Designing a nanobody against a Methanoplanus PAS domain-containing protein

The target is a PAS domain-containing protein from Methanoplanus, possibly a single domain of it: MDFLRKKNDQSRLYRFAFHYSPVGICIISHPDFEILEINRSFTEMVCSGADVKGKLFSSVWEKTKERDILMTGIVRNGVFGWERLKLKGPEDSGSVYLVHGVMFDDSYIMISVKIPEET

The starting nanobody, numbered sequentially rather than by an antibody scheme: QVQLQESGGGLVQAGGSLRLSCAASGSLFRRMEYGWYRQAPGKQRELVAHSRNPDRLDYADSVKGRFTISRDNAKNTVYLQMNSLKPEDTAVYYCNAVLPLGFGIEENYWGQGTQVTVSS

All structures and outcomes here are computed, so each verdict reflects a predicted interface score and not a measured affinity.

1. What does L28M/R30N, in the binder's CDR1, do to the starting design? Prediction: The variant is inferior by the score. In the starting design, which remains the baseline, binder Leu28 rests against target Arg76, and binder Arg30 forms a salt bridge with target Asp106. The variant cannot be placed reliably on the target. Neutral asparagine cannot keep the charge pair, a plausible cost, but the two mutations are not separated here.

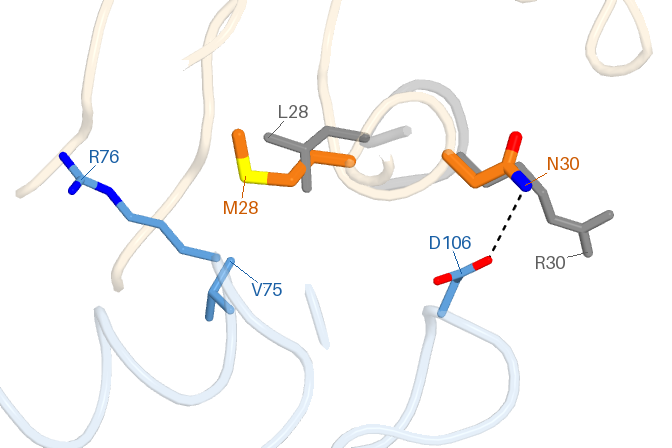
L28M/R30N near target Val75, Arg76 and Asp106, with old side chains in gray, new ones in orange and target residues in blue. These views use one predicted model apiece and draw its polar contacts as dashes; the text counts only contacts that most of the models share.

2. How does the design fare with R31L, also in CDR1? Prediction: It is expected to be a far weaker binder. Binder Arg31 hydrogen-bonds to the backbone of target Val75, lies against target Met103 and Asp106, and forms a salt bridge with that aspartate. No trustworthy pose emerges with leucine, which offers a hydrophobic surface but neither a charge nor a side-chain hydrogen-bond donor.

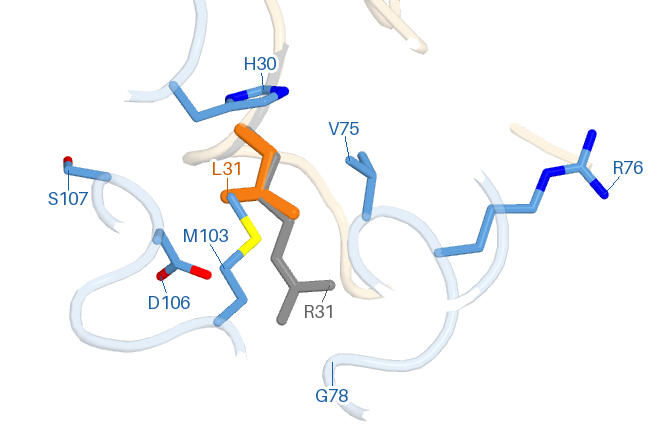
R31L laid onto the baseline pose, with target residues including Val75, Met103 and Asp106.

3. What follows from F103W, which enlarges an aromatic side chain in CDR3? Prediction: The score is essentially unchanged, and the baseline stays. Binder Phe103 touches target Phe33, Phe57, Ser58 and Arg67, whereas tryptophan keeps only Ser58 and Arg67. Contact with the target's aromatic rings from this position therefore seems dispensable.

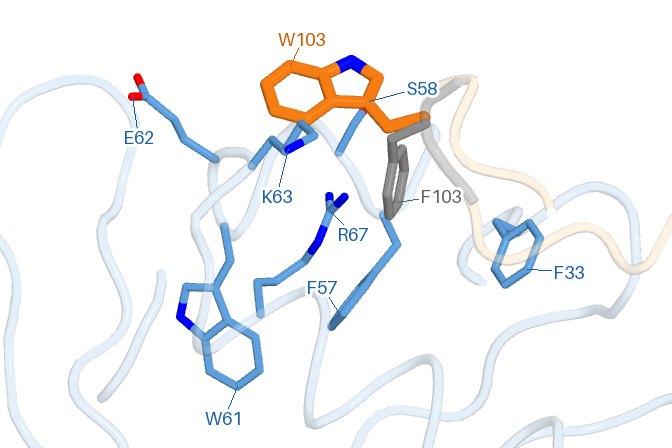
F103W among target residues including Phe33, Phe57, Ser58 and Arg67.

4. What if glutamine enters both CDR1 and CDR3, as R31Q/E107Q? Prediction: By the score, this variant is far inferior. The mutations remove the charges that pair binder Arg31 with target Asp106 and binder Glu107 with target Arg76, and the resulting pose is uncertain. Glutamine can form hydrogen bonds, so polarity alone appears insufficient at one or both positions.

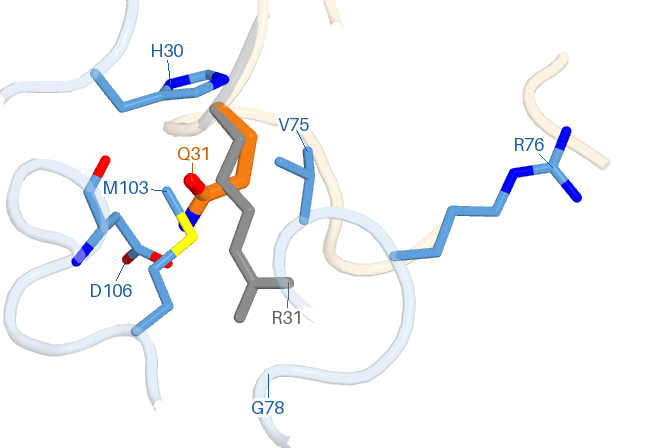
R31Q superimposed on the baseline pose, near target Val75, Arg76, Met103 and Asp106.

5. Where does R30Y, in CDR1, leave the design? Prediction: A much weaker binder is expected. Binder Arg30 both touches target Asp106 and complements its negative charge, while the tyrosine variant finds no dependable placement. Together with the earlier asparagine variant, this suggests that the acidic target loop favors a positive partner here.

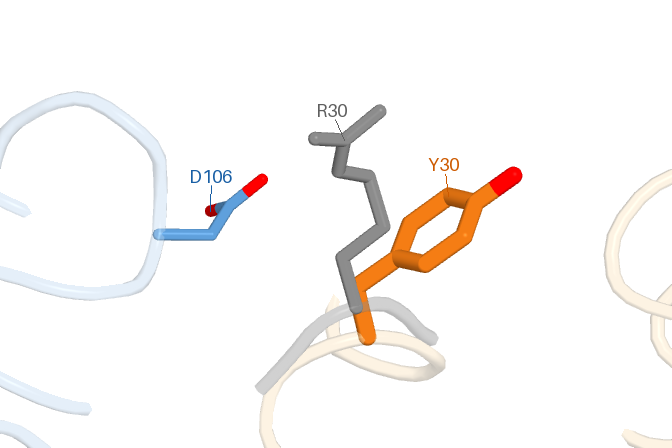
R30Y beside target Asp106.

6. What comes of I105L, which moves a side-chain branch in CDR3? Prediction: The variant is superior by the score and becomes the baseline. Binder Ile105 lies against target Lys63 and Asp68, while leucine contacts only Asp68, in a target helix. The contacts do not explain the gain. Leucine branches farther from the backbone and may let the loop settle more comfortably.

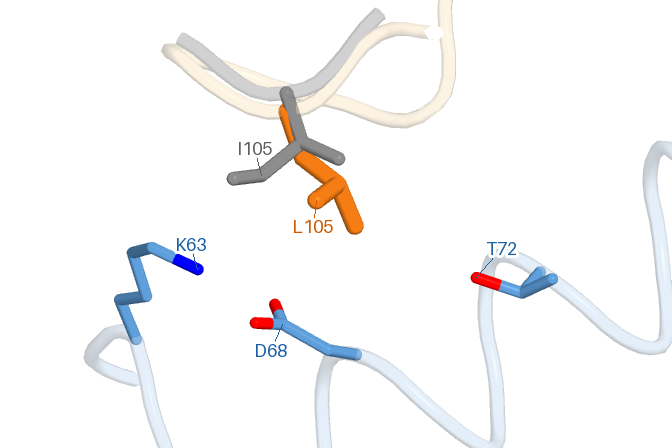
I105L with target Lys63, Asp68 and Thr72.

7. How does this baseline respond to L99W in CDR3? Prediction: Binding is expected to be far weaker. Binder Leu99 makes a hydrophobic contact with Val75 on a target helix. With tryptophan, the complex is too uncertain for its contacts to be read. The large, rigid indole may not fit a space that accommodates leucine.

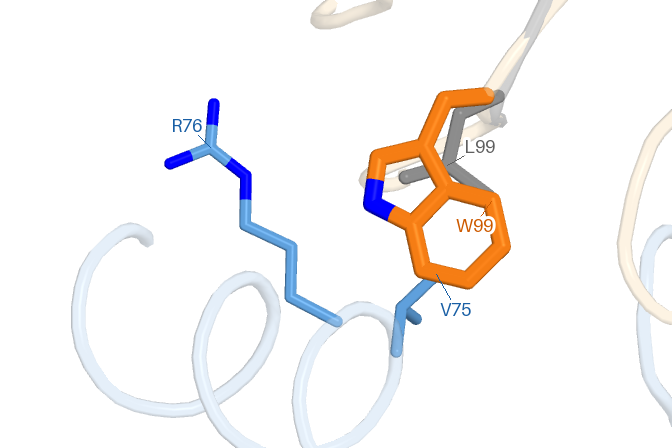
L99W next to target Val75 and Arg76.

8. What is the effect of F103P, placing proline in CDR3? Prediction: This is expected to be a stronger binder, and the mutation joins I105L in the baseline. Before the change, binder Phe103 sits against target Leu56 and Ser58, a different arrangement from the starting design. Proline meets target Phe33, Ser58 and Arg67 and makes a backbone hydrogen bond to Arg67. Nearby, binder Leu99, Pro100 and Leu105 gain contact with target Arg76, Phe33 and Lys63, respectively. Proline restricts the backbone and may hold the loop in a shape that matches this surface.

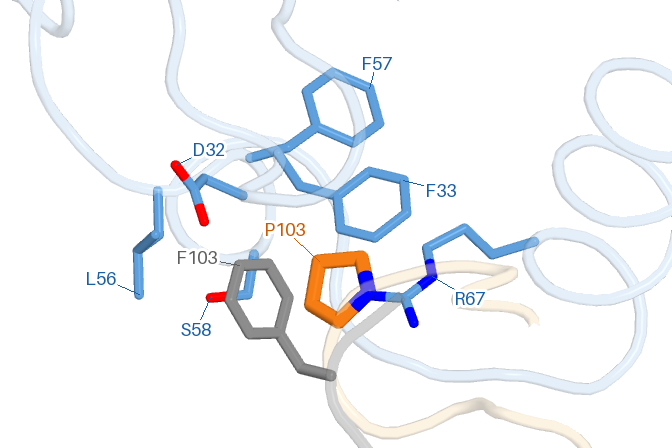
F103P amid target residues including Phe33, Leu56, Ser58 and Arg67.

9. What happens when L105G/E107D shortens two CDR3 residues? Prediction: The result is far inferior by the score. Binder Leu105 contacts target Lys63 and Asp68, but glycine only grazes Lys63. Binder Asp107 keeps the salt bridge to target Arg76, yet that arginine loses its packing with binder Leu99 and a hydrogen bond with binder Tyr109. Glycine may loosen the loop, or the shorter acid may reposition the arginine, and this variant cannot distinguish the two.

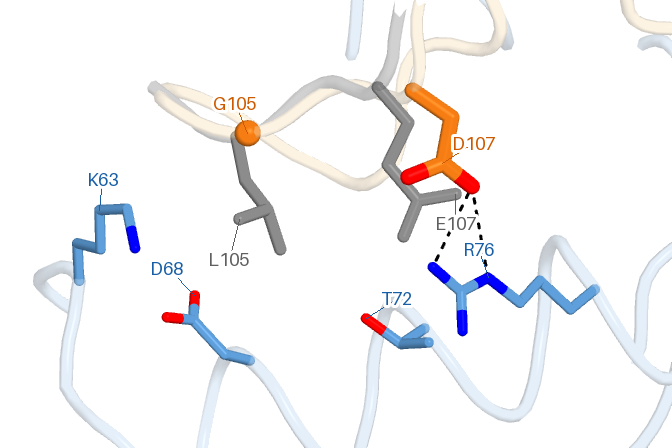
L105G/E107D with target Lys63, Asp68, Thr72 and Arg76.

10. And what of L105A on its own? Prediction: It scores about level with the baseline, so leucine stays. Alanine keeps the contact with target Lys63 and gives up Asp68, while binder Pro103 trades packing against target Arg67 for Phe57. A large side chain thus seems unnecessary at binder position 105, and the preceding loss more likely involves glycine itself, E107D or their combination.

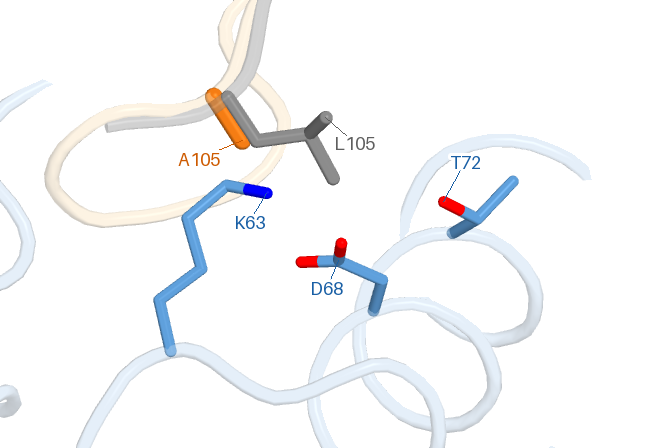
L105A near target Lys63, Asp68 and Thr72.

11. How does E33I/G102A, spanning CDR1 and CDR3, compare? Prediction: It is superior by the score, and both mutations enter the baseline. Binder Glu33 scarcely reaches target Pro31, whereas isoleucine packs against it. Binder Gly102 only brushes target Phe33, Arg67 and Met71, whereas alanine settles on Met71. Target Arg76 exchanges binder Leu99 for Leu101, and binder Pro103 and Leu105 lose touch with target Ser58 and Lys63, respectively. Each mutation brings nonpolar surfaces together, which probably helps, though neither can be credited alone.

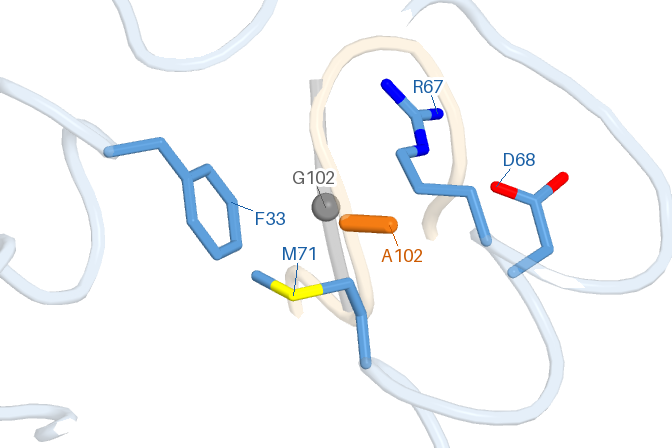
G102A facing target Phe33, Arg67, Asp68 and Met71.

12. What does an aromatic ring in CDR1 do, in the form of R31Y? Prediction: The variant is expected to bind far more weakly. It has no reliable pose, and tyrosine cannot reproduce the salt bridge from binder Arg31 to target Asp106. Variants with leucine, glutamine and tyrosine here all fare badly, suggesting a need for arginine's charge, its hydrogen bond to the target Val75 backbone, or both.

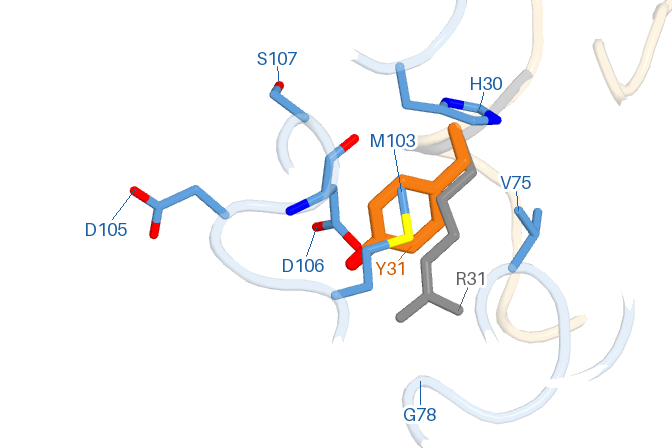
R31Y overlaid on the baseline pose, with target residues including Val75, Met103 and Asp106.

13. What results from R52K, an exchange of basic residues in CDR2? Prediction: There is no appreciable change in score, and arginine is retained. Like binder Arg52, lysine lies against target Pro31 and forms a salt bridge with target Asp32. Binder Leu101 loses contact with target Arg76 at no evident cost. Either long, positive side chain appears to suit this target loop.

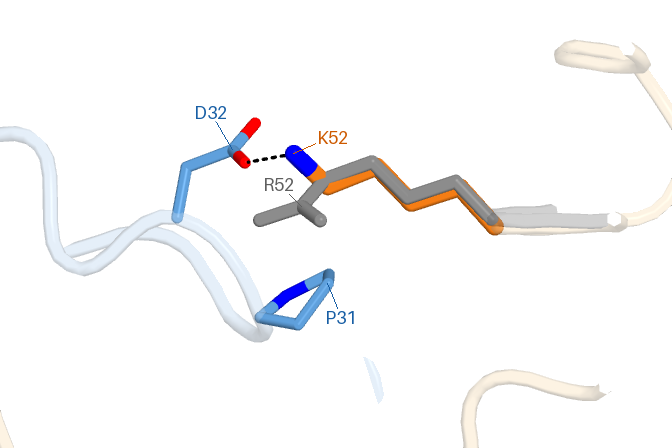
R52K beside target Pro31 and Asp32.

14. Where does L28N/A102L, in CDR1 and CDR3, stand against the baseline? Prediction: It is inferior by a wide margin in the score. Binder Asn28 keeps leucine's contact with target Arg76 and adds a hydrogen bond to its backbone. Binder Leu102 reaches target Asp68 as well as Met71. However, binder Pro103 loses both its packing and its backbone hydrogen bond with target Arg67, and the salt bridge from binder Arg56 to target Asp32 disappears. The local gains seem to be outweighed by disruption elsewhere.

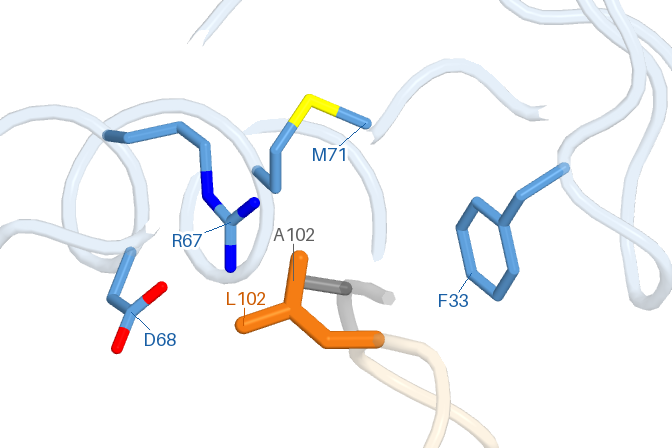
A102L, from the L28N/A102L variant, with target Phe33, Arg67, Asp68 and Met71.

15. How does R30Q/E107Y, again in CDR1 and CDR3, turn out? Prediction: A weaker binder is expected. Binder Gln30 still touches target Asp106 and binder Tyr107 lies against target Arg76, but both salt bridges are gone. Binder Leu101 also leaves target Arg76, and binder Pro103 shifts its packing from target Arg67 to Ser58. Simple contact apparently does not replace charge pairing, though each mutation's share is unknown.

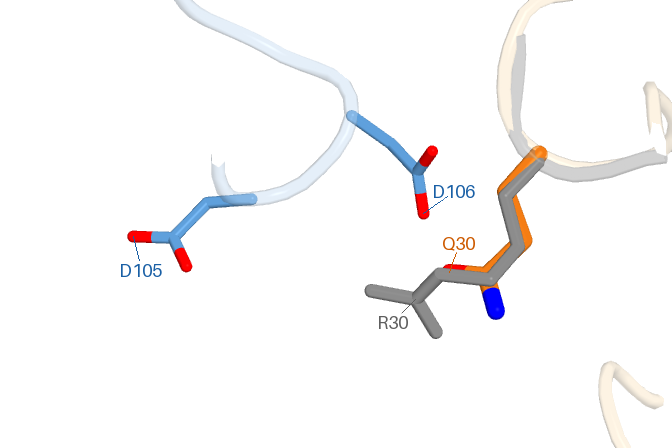
R30Q near target Asp105 and Asp106.

16. What does L99R bring to CDR3? Prediction: The score marks it as far inferior. Arginine preserves the contact that binder Leu99 makes with target Val75, but puts a positive charge close to target Arg76. Packing is also lost between binder Leu101 and target Arg76, and between binder Pro103 and target Arg67. Repulsion probably contributes, and since neutral tryptophan also fares badly here, size may matter too.

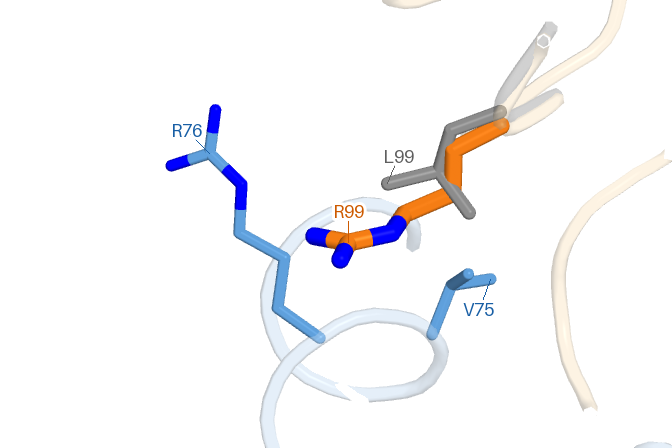
L99R alongside target Val75 and Arg76.

17. What does A102L do by itself? Prediction: It is expected to be a much weaker binder, and alanine stays. Where binder Ala102 contacts only target Met71, leucine spreads across Arg67, Asp68 and Met71. Binder Pro103 again loses its packing and backbone hydrogen bond with target Arg67, and binder Leu101 parts from target Arg76. This mutation is enough for a large loss without L28N, probably because its bulk displaces the neighboring loop residues from the helix.

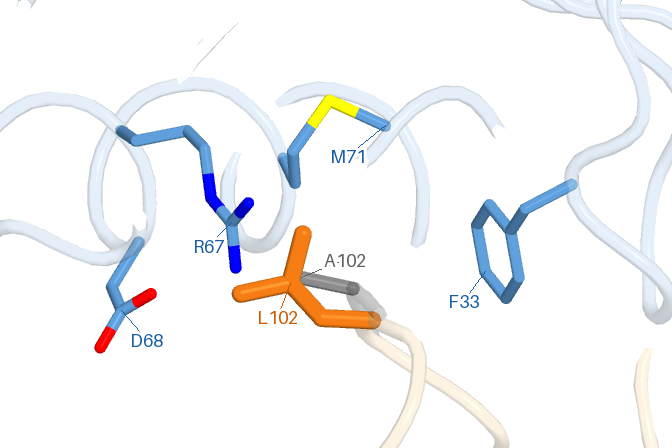
A102L alone, with target Phe33, Arg67, Asp68 and Met71.

The best design overall carries E33I/G102A/F103P/I105L. It is far superior to the starting design by the score, and its interface is predicted with confidence.

Its sequence is: QVQLQESGGGLVQAGGSLRLSCAASGSLFRRMIYGWYRQAPGKQRELVAHSRNPDRLDYADSVKGRFTISRDNAKNTVYLQMNSLKPEDTAVYYCNAVLPLAPGLEENYWGQGTQVTVSS

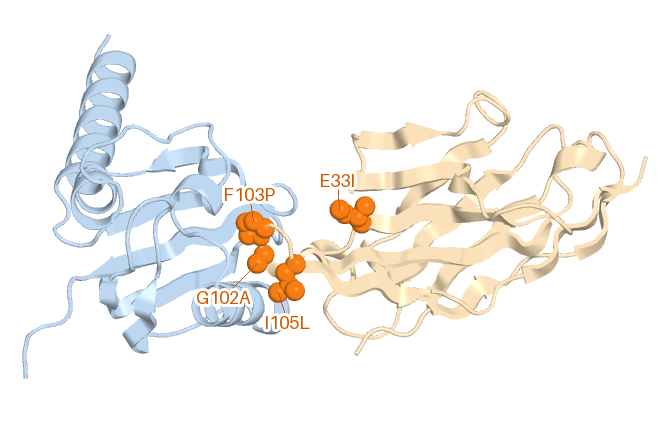
The whole final complex, with the target in pale blue, the binder in pale orange and the side chains that differ from the start as orange spheres.

What, then, does this target want from a binder? The predictions favor positive side chains facing its acidic loops. The clearest cases are binder Arg30 and Arg31, which pair with target Asp106, with Arg31 also bonding to the target Val75 backbone. Every variant that neutralizes either is inferior by the score. Binder Arg52 and Arg56 pair with target Asp32, and lysine serves about as well at 52. Binder Glu107 and Leu28 meet target Arg76, although neither is tested alone.

Along the target's helices, the predictions favor a compact, largely nonpolar CDR3. Binder Leu99 and Leu101 cover target Val75, binder Pro100 bonds through its backbone to His30 in a neighboring target loop, and binder Pro103 does the same with target Arg67. Binder Ala102 on target Met71 and binder Ile33 on target Pro31 are favored as a pair. At binder position 105, leucine is preferred to isoleucine, and alanine is tolerated.

The changes to avoid in the binder, according to the predictions, are loss of charge at 30 or 31, a bulky or positive residue at 99, a side chain as large as leucine at 102, and glycine at 105 combined with aspartate at 107. They favor matched charges and a well-seated CDR3 backbone over extra contacts from larger side chains.